# A minibinder against a bacterial PD-(D/E)XK nuclease family transposase

The starting design is a three-helix minibinder of 68 residues, modelled against a mostly helical surface of the transposase.

Starting design: SEEKEEFERILKEYTLPQLRAFRRSFERFLRELAAGMENPVIRHVYLFFKSQLPIALRVLEERKRAAQ

Target: MYEVKKQIYLDFTKNQKAALCSFLRALVKKTPEQTVDEILENFLDDERYYLEINASRFEFLKDILDDEQFIKDTKLFLIECRKYYDYKKKQEPIIQANKEFEKKKRKFLQEVKMGKEPPTKKQLYYYEKLCKKYNIEKKELSSKLEARNEIDKILTEYSQPSISILEEE

This is the structural model for those sequences.
């Protein structure tokens, strides 16, 4: 579990800290090709410029952009953001693969449940209709699963719909 | 494992015709997964379910002997 590191910006309100930290996290996320030092330098230069033209996103920074402690604290926060997003980027394909595996496992277990349930009246009716239409010898169906599979087999062989792709997802 | 034990419990509730139909369906399912094994997700799914096939075969054989 990754936790946001404690902020040590002593003079900011809660809202000021949240706004700044949210912006810095987004900046790190969208610039994965830049080093922390590059991100820091660009951020400080941008904020100096915006303060000069009265377009500041963070007015409360106006007197501290050159403050050694603020620069140090900001750099430490950017380092922690980088670690967090590097970790998440590494884990993302593993998490998605696990989600897809669990989805297919759940679908299979539902099919296992269908294997012991008797066919529905609708399945039996449709199966008889298909067997008559295509002159196929009807057999006794022992489950919802068998009924679904025999219907699918007839449809695949005689009418060529590609319905199995959706069920395998 | 708990997953294999649960699978076996469910299959033991099947009738013999249901077990025969399920075995055919399960083998078809495995063949379809095997056709896509170059995909790492499909490979994981295949390996998980392939490990459970012997359970289905054993339950089927036990049921066949009990029916003799």
């Amino acid at each position: 579990m990754y936790e946001v590191k404690k902020q040590i910006y002593l003079d900011f309100t809660k809202n000021q800290k949240a706004a700044l930290c949210s912006f810095l996290r987004a900046l790190v996320k969208k610039t994965p090709e830049q080093t922390v030092d590059e991100i820091l330098e660009n951020f400080l230069d941008d904020e100096r410029y915006y303060l000069e033209i009265n377009a500041s996103r963070f007015e409360f920074l106006k007197d501290i952009l050159d403050d050694e402690q603020f620069i140090k604290d900001t750099k430490l926060f950017l380092i922690e953001c980088r670690k967090y997003y590097d970790y998440k980027k590494k884990q993302e394909p593993i998490i998605q693969a696990n989600k897809e595996f669990e989805k297919k496992k759940r679908k299979f277990l539902q099919e296992v449940k269908m294997g012991k349930e008797p066919p529905t009246k609708k399945q039996l009716y449709y199966y008889e209709k298909l067997c008559k239409k295509y002159n196929i010898e009807k057999k006794e169906l022992s489950s919802k699963l068998e009924a679904r599979n025999e219907i699918d087999k007839i449809l695949t062989e005689y009418s060529q719909p590609s319905i199995s792709i959706l069920e395998e997802e | 494992s708990e997953e294999k034990e649960e699978f076996e419990r469910i299959l033991k509730e099947y009738t013999l015709p249901q077990l025969r139909a399920f075995r055919r369906s399960f083998e078809r399912f495995l063949r379809e997964l095997a056709a896509g094994m170059e995909n790492p997700v499909i490979r994981h799914v295949y390996l998980f379910f392939k490990s459970q096939l012997p359970i289905a075969l054993r339950v089927l054989e036990e049921r066949k002997r009990a029916a003799q």

The binder's Phe7, Phe22, Phe26, Phe29 and Phe49 gather around target Phe108. On one side, binder helix 3 covers target Phe101. On the other, the end of helix 1, the following loop and helix 2 meet a more polar region that includes target Lys116, Ser142, Glu146 and Asn149.

All structures and binding effects here are computed, and none is measured. Each mutant is made from the running best and compared with it.

## Y14I

Binder Tyr14, in the first loop, hydrogen-bonds to the backbone of target Val112 and rests against Gly115 and Lys116. Isoleucine is expected to hurt. The mutant cannot be placed reliably on the target, perhaps because a short, branched side chain offers neither the ring nor its hydroxyl.

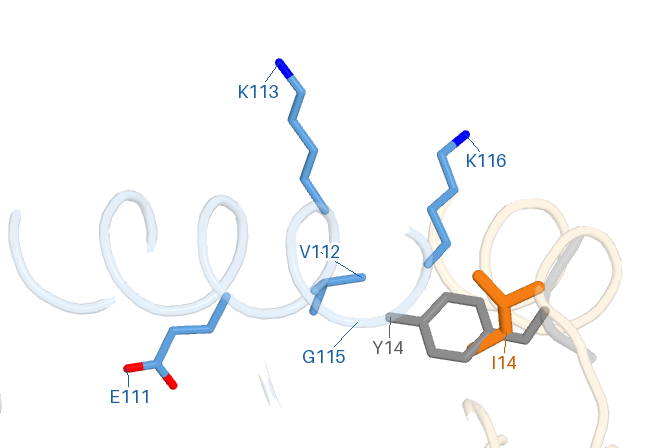
Y14I overlaid on the earlier pose, with the old side chain gray, the new one orange and target Glu111 through Lys116 blue. Only one of the repeated predictions is pictured each time, with dashes for its possible hydrogen bonds; the discussion ignores those that don't recur across predictions.

## Y14Q+F26Y

Binder Tyr14, beside target Val112, Gly115 and Lys116, becomes glutamine, while binder Phe26, which touches target Phe108, gains a hydroxyl. Computed binding goes down, so the start remains the running best. No dependable bound arrangement emerges, and the two effects cannot be separated.

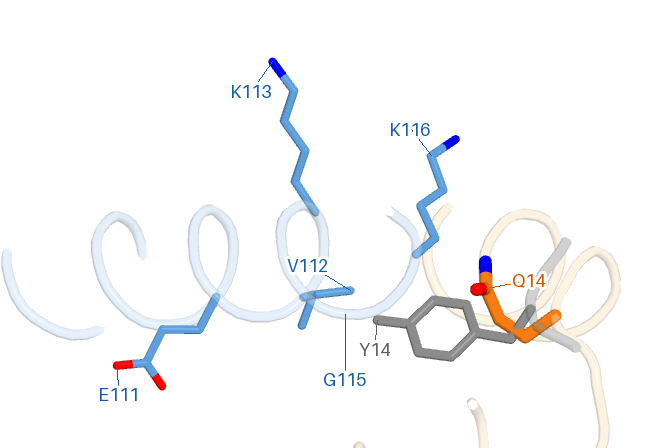
Y14Q superimposed on the earlier pose, beside target Val112, Gly115 and Lys116.

## V45M

Val45, in binder helix 3, sits against target Phe101 and Lys104. This mutant is predicted to bind much more tightly and becomes the running best. Met45 keeps both partners and reaches target Glu100, which binder Val41 stops touching. The longer, flexible side chain probably fits more fully along the target helix.

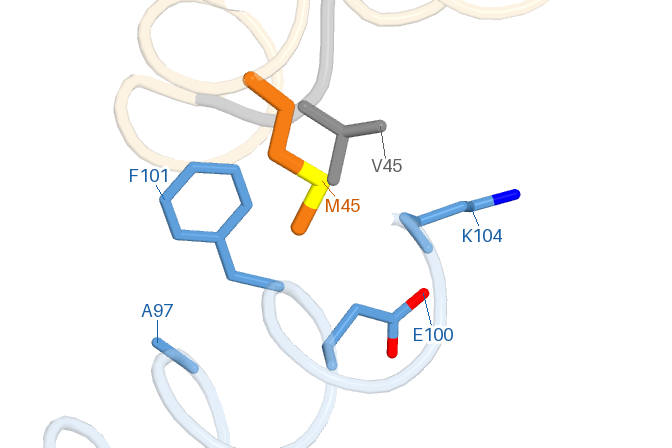
V45M with target Ala97, Glu100, Phe101 and Lys104.

## P17S

In the running best, Pro17, early in binder helix 2, makes a backbone hydrogen bond to target Ser142. Serine is predicted to destabilize the complex greatly. It only grazes Ser142, and the loss of proline's nonpolar surface or rigidity may be responsible.

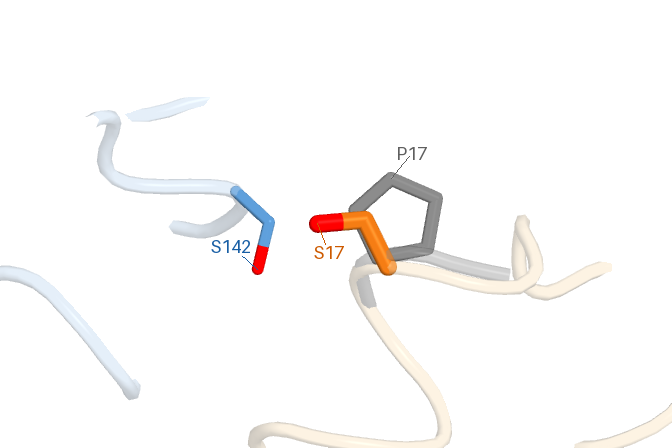
P17S beside target Ser142.

## Q18S

Gln18, in binder helix 2, lies against target Lys116 and Ser142 and hydrogen-bonds to their backbones. The mutant is predicted to bind more weakly. Ser18 bonds to target Ser142 and Ser143 instead, and binder Arg24 loses its salt bridge to target Glu146. Serine seems too short to span the two target segments.

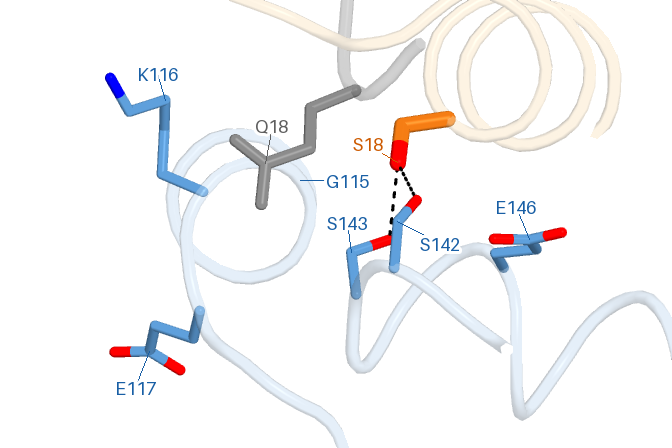
Q18S among target Lys116, Ser142, Ser143 and Glu146.

## R24M

Arg24, in binder helix 2, forms a salt bridge with target Glu146 but lies near the positive Lys139. With methionine, computed binding goes down. Met24 leans on target Asn149, and binder Gln18 loses its packing against target Lys116. The salt bridge is probably worth more than relief from the repulsion.

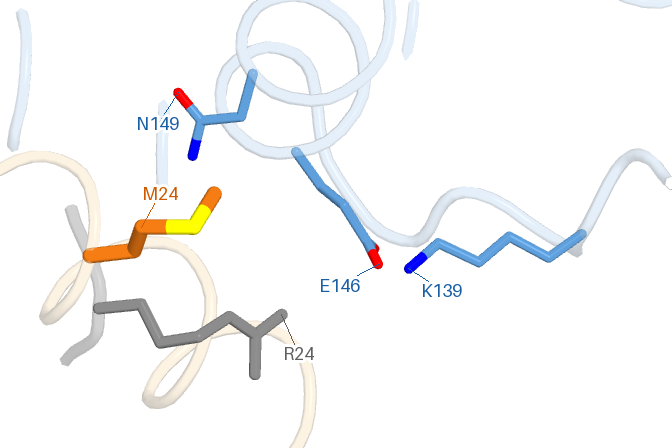
R24M with target Lys139, Glu146 and Asn149.

## Y14Q

Glutamine now replaces binder Tyr14 as a single change, removing the ring beside target Gly115 and Lys116 and the hydroxyl near Val112. It is expected to hurt badly. The bound position is uncertain, which suggests that a flexible polar group cannot stand in for tyrosine.

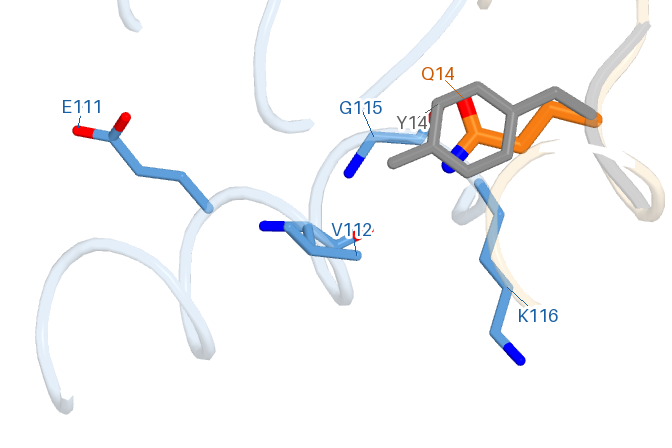
Y14Q overlaid on the earlier pose, near target Glu111, Val112, Gly115 and Lys116.

## Y14W+F26M

Binder Tyr14, bonded to target Val112, becomes tryptophan, and binder Phe26, against target Phe108, becomes methionine. Computed binding goes down sharply. The model gives no trustworthy placement. The larger ring may fit poorly, or methionine may cover Phe108 less well, but neither change is isolated.

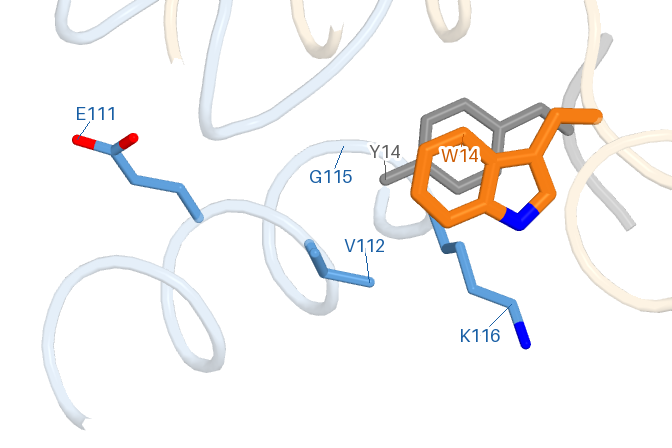
Y14W with target Glu111, Val112, Gly115 and Lys116.

## M45L

Binder Met45 touches target Glu100, Phe101 and Lys104. Leucine here is predicted to destabilize the complex. It keeps the last two partners but misses Glu100, and binder Phe49 loses contact with target Lys104. As with valine, a branched side chain appears to lack the reach.

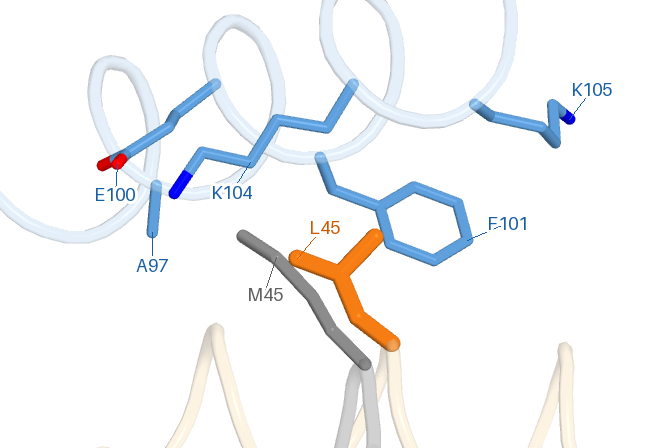
M45L against target Glu100, Phe101 and Lys104.

## E13Q

Glu13, at the end of binder helix 1, forms a salt bridge with target Lys116. The glutamine mutant is predicted to bind far more weakly. Its placement is too uncertain to assign contacts. Since glutamine is similar in size, the missing negative charge is the likely cause.

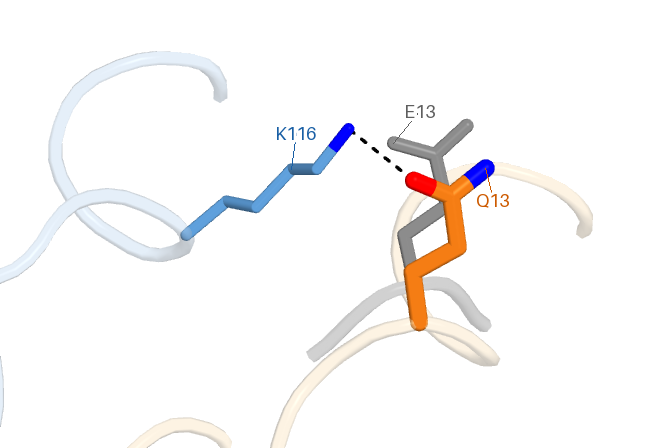
E13Q next to target Lys116.

## R28A

Arg28, in binder helix 2, pairs with target Asp152 in the start but hydrogen-bonds to target Asn149 in the running best. Trimming it to alanine is expected to hurt greatly. Ala28 makes no lasting contact, presumably because a methyl group can neither reach this polar patch nor bond to it.

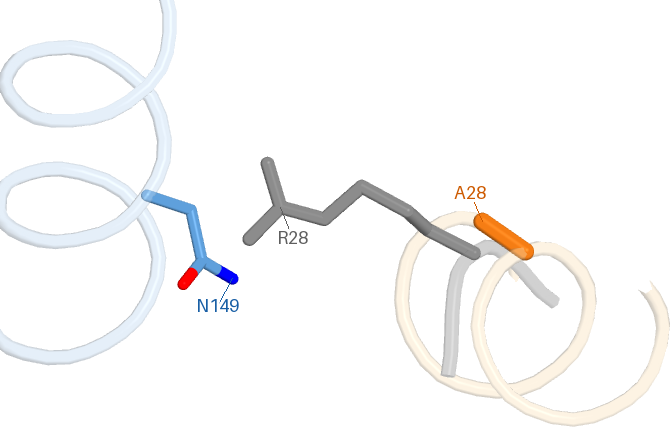
R28A near target Asn149.

## Y14F

This change removes only the hydroxyl of binder Tyr14, the residue bonded to the backbone of target Val112. Computed binding goes down steeply. Phe14 lies against target Val112, Gly115 and Lys116, but the hydrogen bond is gone. That points to the hydroxyl as a major part of tyrosine's contribution.

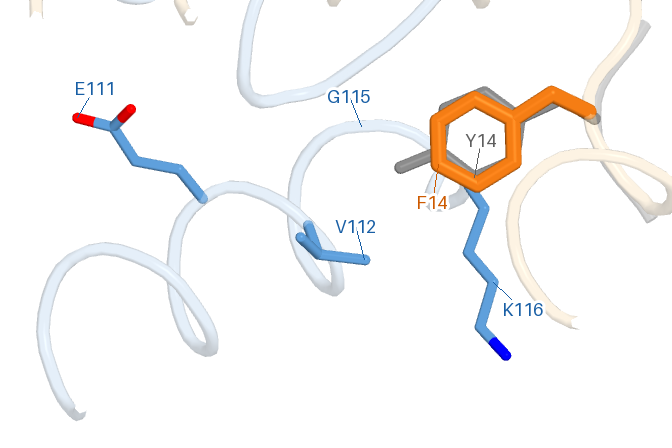
Y14F beside target Val112, Gly115 and Lys116.

## Y14F+M45V

Binder Tyr14, bonded to target Val112, again becomes phenylalanine, while binder Met45, spanning target Glu100, Phe101 and Lys104, returns to valine. The mutant is predicted to bind more weakly. Phe14 touches target Gly115 and Lys116, Val45 keeps only Phe101, and binder Ile10 leaves target Val112. These contacts do not explain why the penalty is smaller than for Y14F alone.

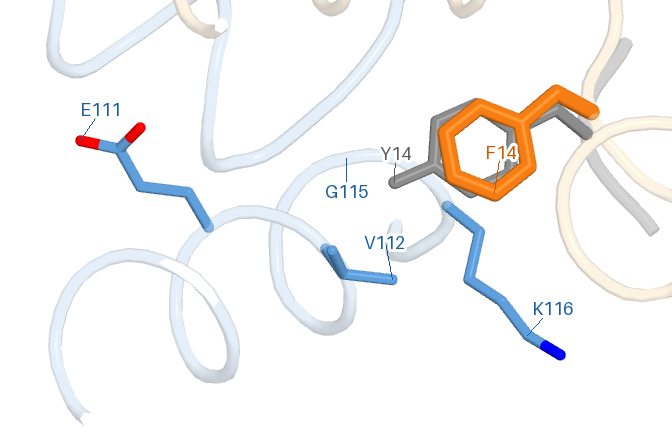
The Y14F change with target Glu111, Val112, Gly115 and Lys116.

## P17L+F48Y

Binder Pro17 has its backbone bond to target Ser142, and Phe48, in binder helix 3, rests on target Phe101 and Lys105. Together the changes are predicted to stabilize the complex, and both join V45M in the running best. Leu17 trades the bond for packing against Ser142, Tyr48 keeps the same partners, and binder Glu13 now also nestles against target Lys116. Added packing may account for the gain, but neither change can be credited alone.

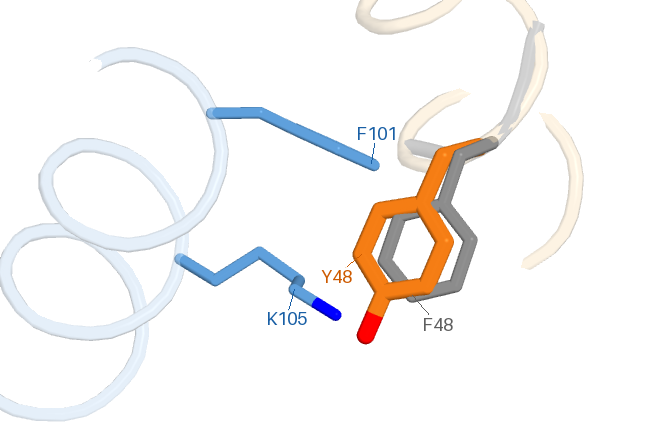
F48Y against target Phe101 and Lys105.

## S25H

Ser25, in binder helix 2, hydrogen-bonds to target Asn149. With histidine, computed binding goes up, and the change is carried forward. His25 retains that bond, adds one to target Glu111 and lies against target Leu145. Its ring, with two nitrogens, probably suits the gap between these two target helices.

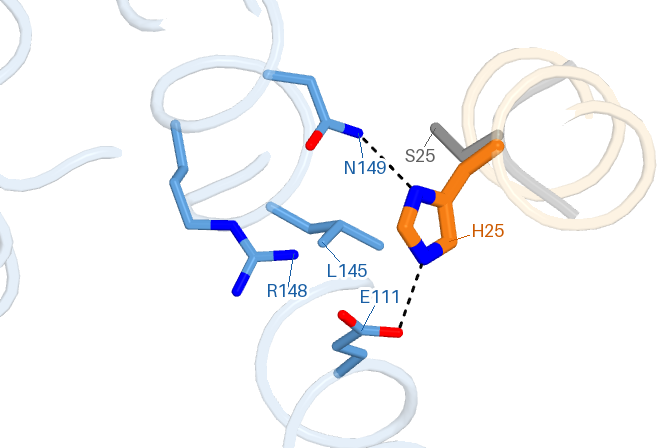
S25H among target Glu111, Leu145, Arg148 and Asn149.

## A21R

Ala21, in binder helix 2, touches target Glu146. Arginine leaves predicted binding about the same and is not kept. Arg21 forms a salt bridge with Glu146 and bonds to the backbone of target Glu140, but it approaches the positive target Lys139, and binder Arg24 loses its own bridge. The gains and losses appear to cancel.

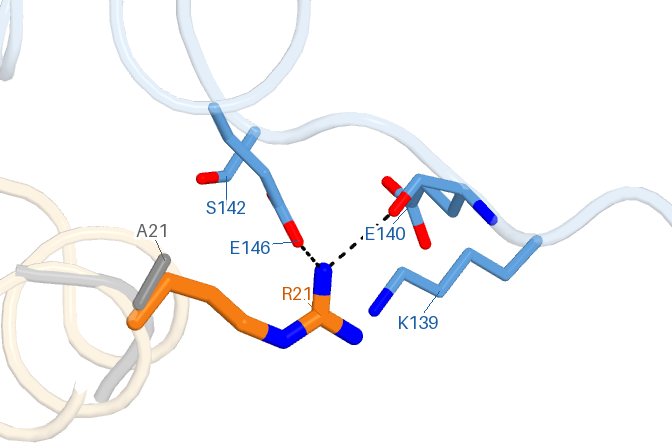
A21R with target Lys139, Glu140, Ser142 and Glu146.

## F7M

Phe7, in binder helix 1, contacts target Phe108 and Val112. Computed binding is essentially unchanged with methionine, so the running best keeps phenylalanine. Met7 touches the same residues, suggesting that nonpolar bulk matters more here than an aromatic ring.

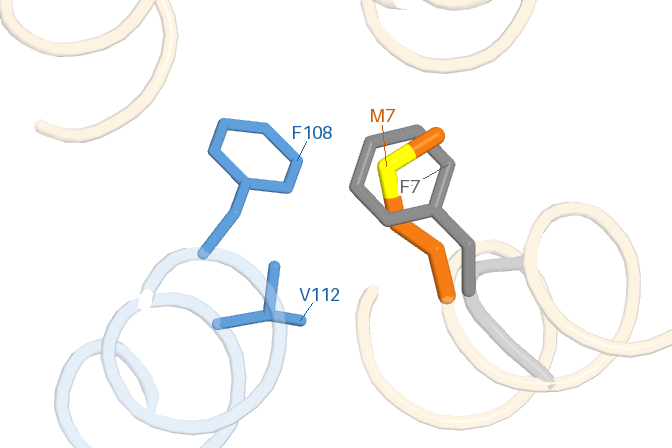
F7M beside target Phe108 and Val112.

## The final design and what the target favors

The best design overall carries P17L+S25H+V45M+F48Y. It has a confidently modelled interface and is predicted to bind much more tightly than the start.

Final design: SEEKEEFERILKEYTLLQLRAFRRHFERFLRELAAGMENPVIRHMYLYFKSQLPIALRVLEERKRAAQ

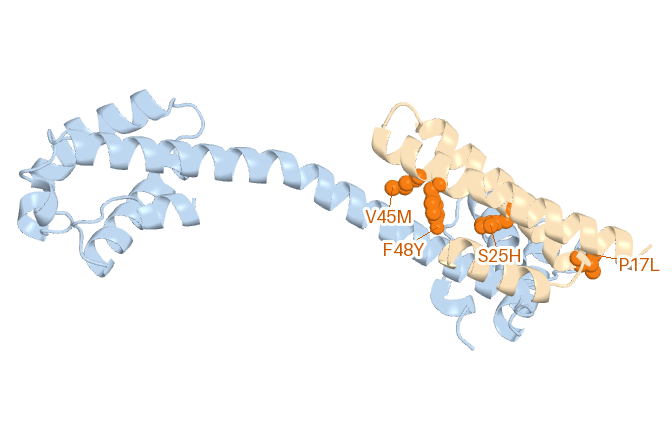
The final complex, with the target pale blue, the binder pale orange and side chains that differ from the start as orange spheres.

The modelled interface centres on nonpolar side chains around target Phe108 and Val112, where binder position 7 accepts phenylalanine or methionine. Over target Glu100, Phe101 and Lys104, the predictions favor a long, flexible methionine at binder position 45 above valine or leucine. Binder Leu17 and Tyr48 are favored as a pair.

On the polar side, the predictions favor binder side chains that both reach and bond: Tyr14 to the backbone of target Val112, a negative Glu13 to target Lys116, Gln18 across target Lys116 and Ser142, Arg24 to target Glu146, and His25 between target Glu111 and Asn149. They also favor keeping binder Arg28, although it shows no steady contact in the final model.

They argue against replacing binder Tyr14, even with phenylalanine, neutralizing positions 13 or 24, or putting very small side chains at 17, 18 or 28. A second arginine near target Glu146 brings no predicted gain.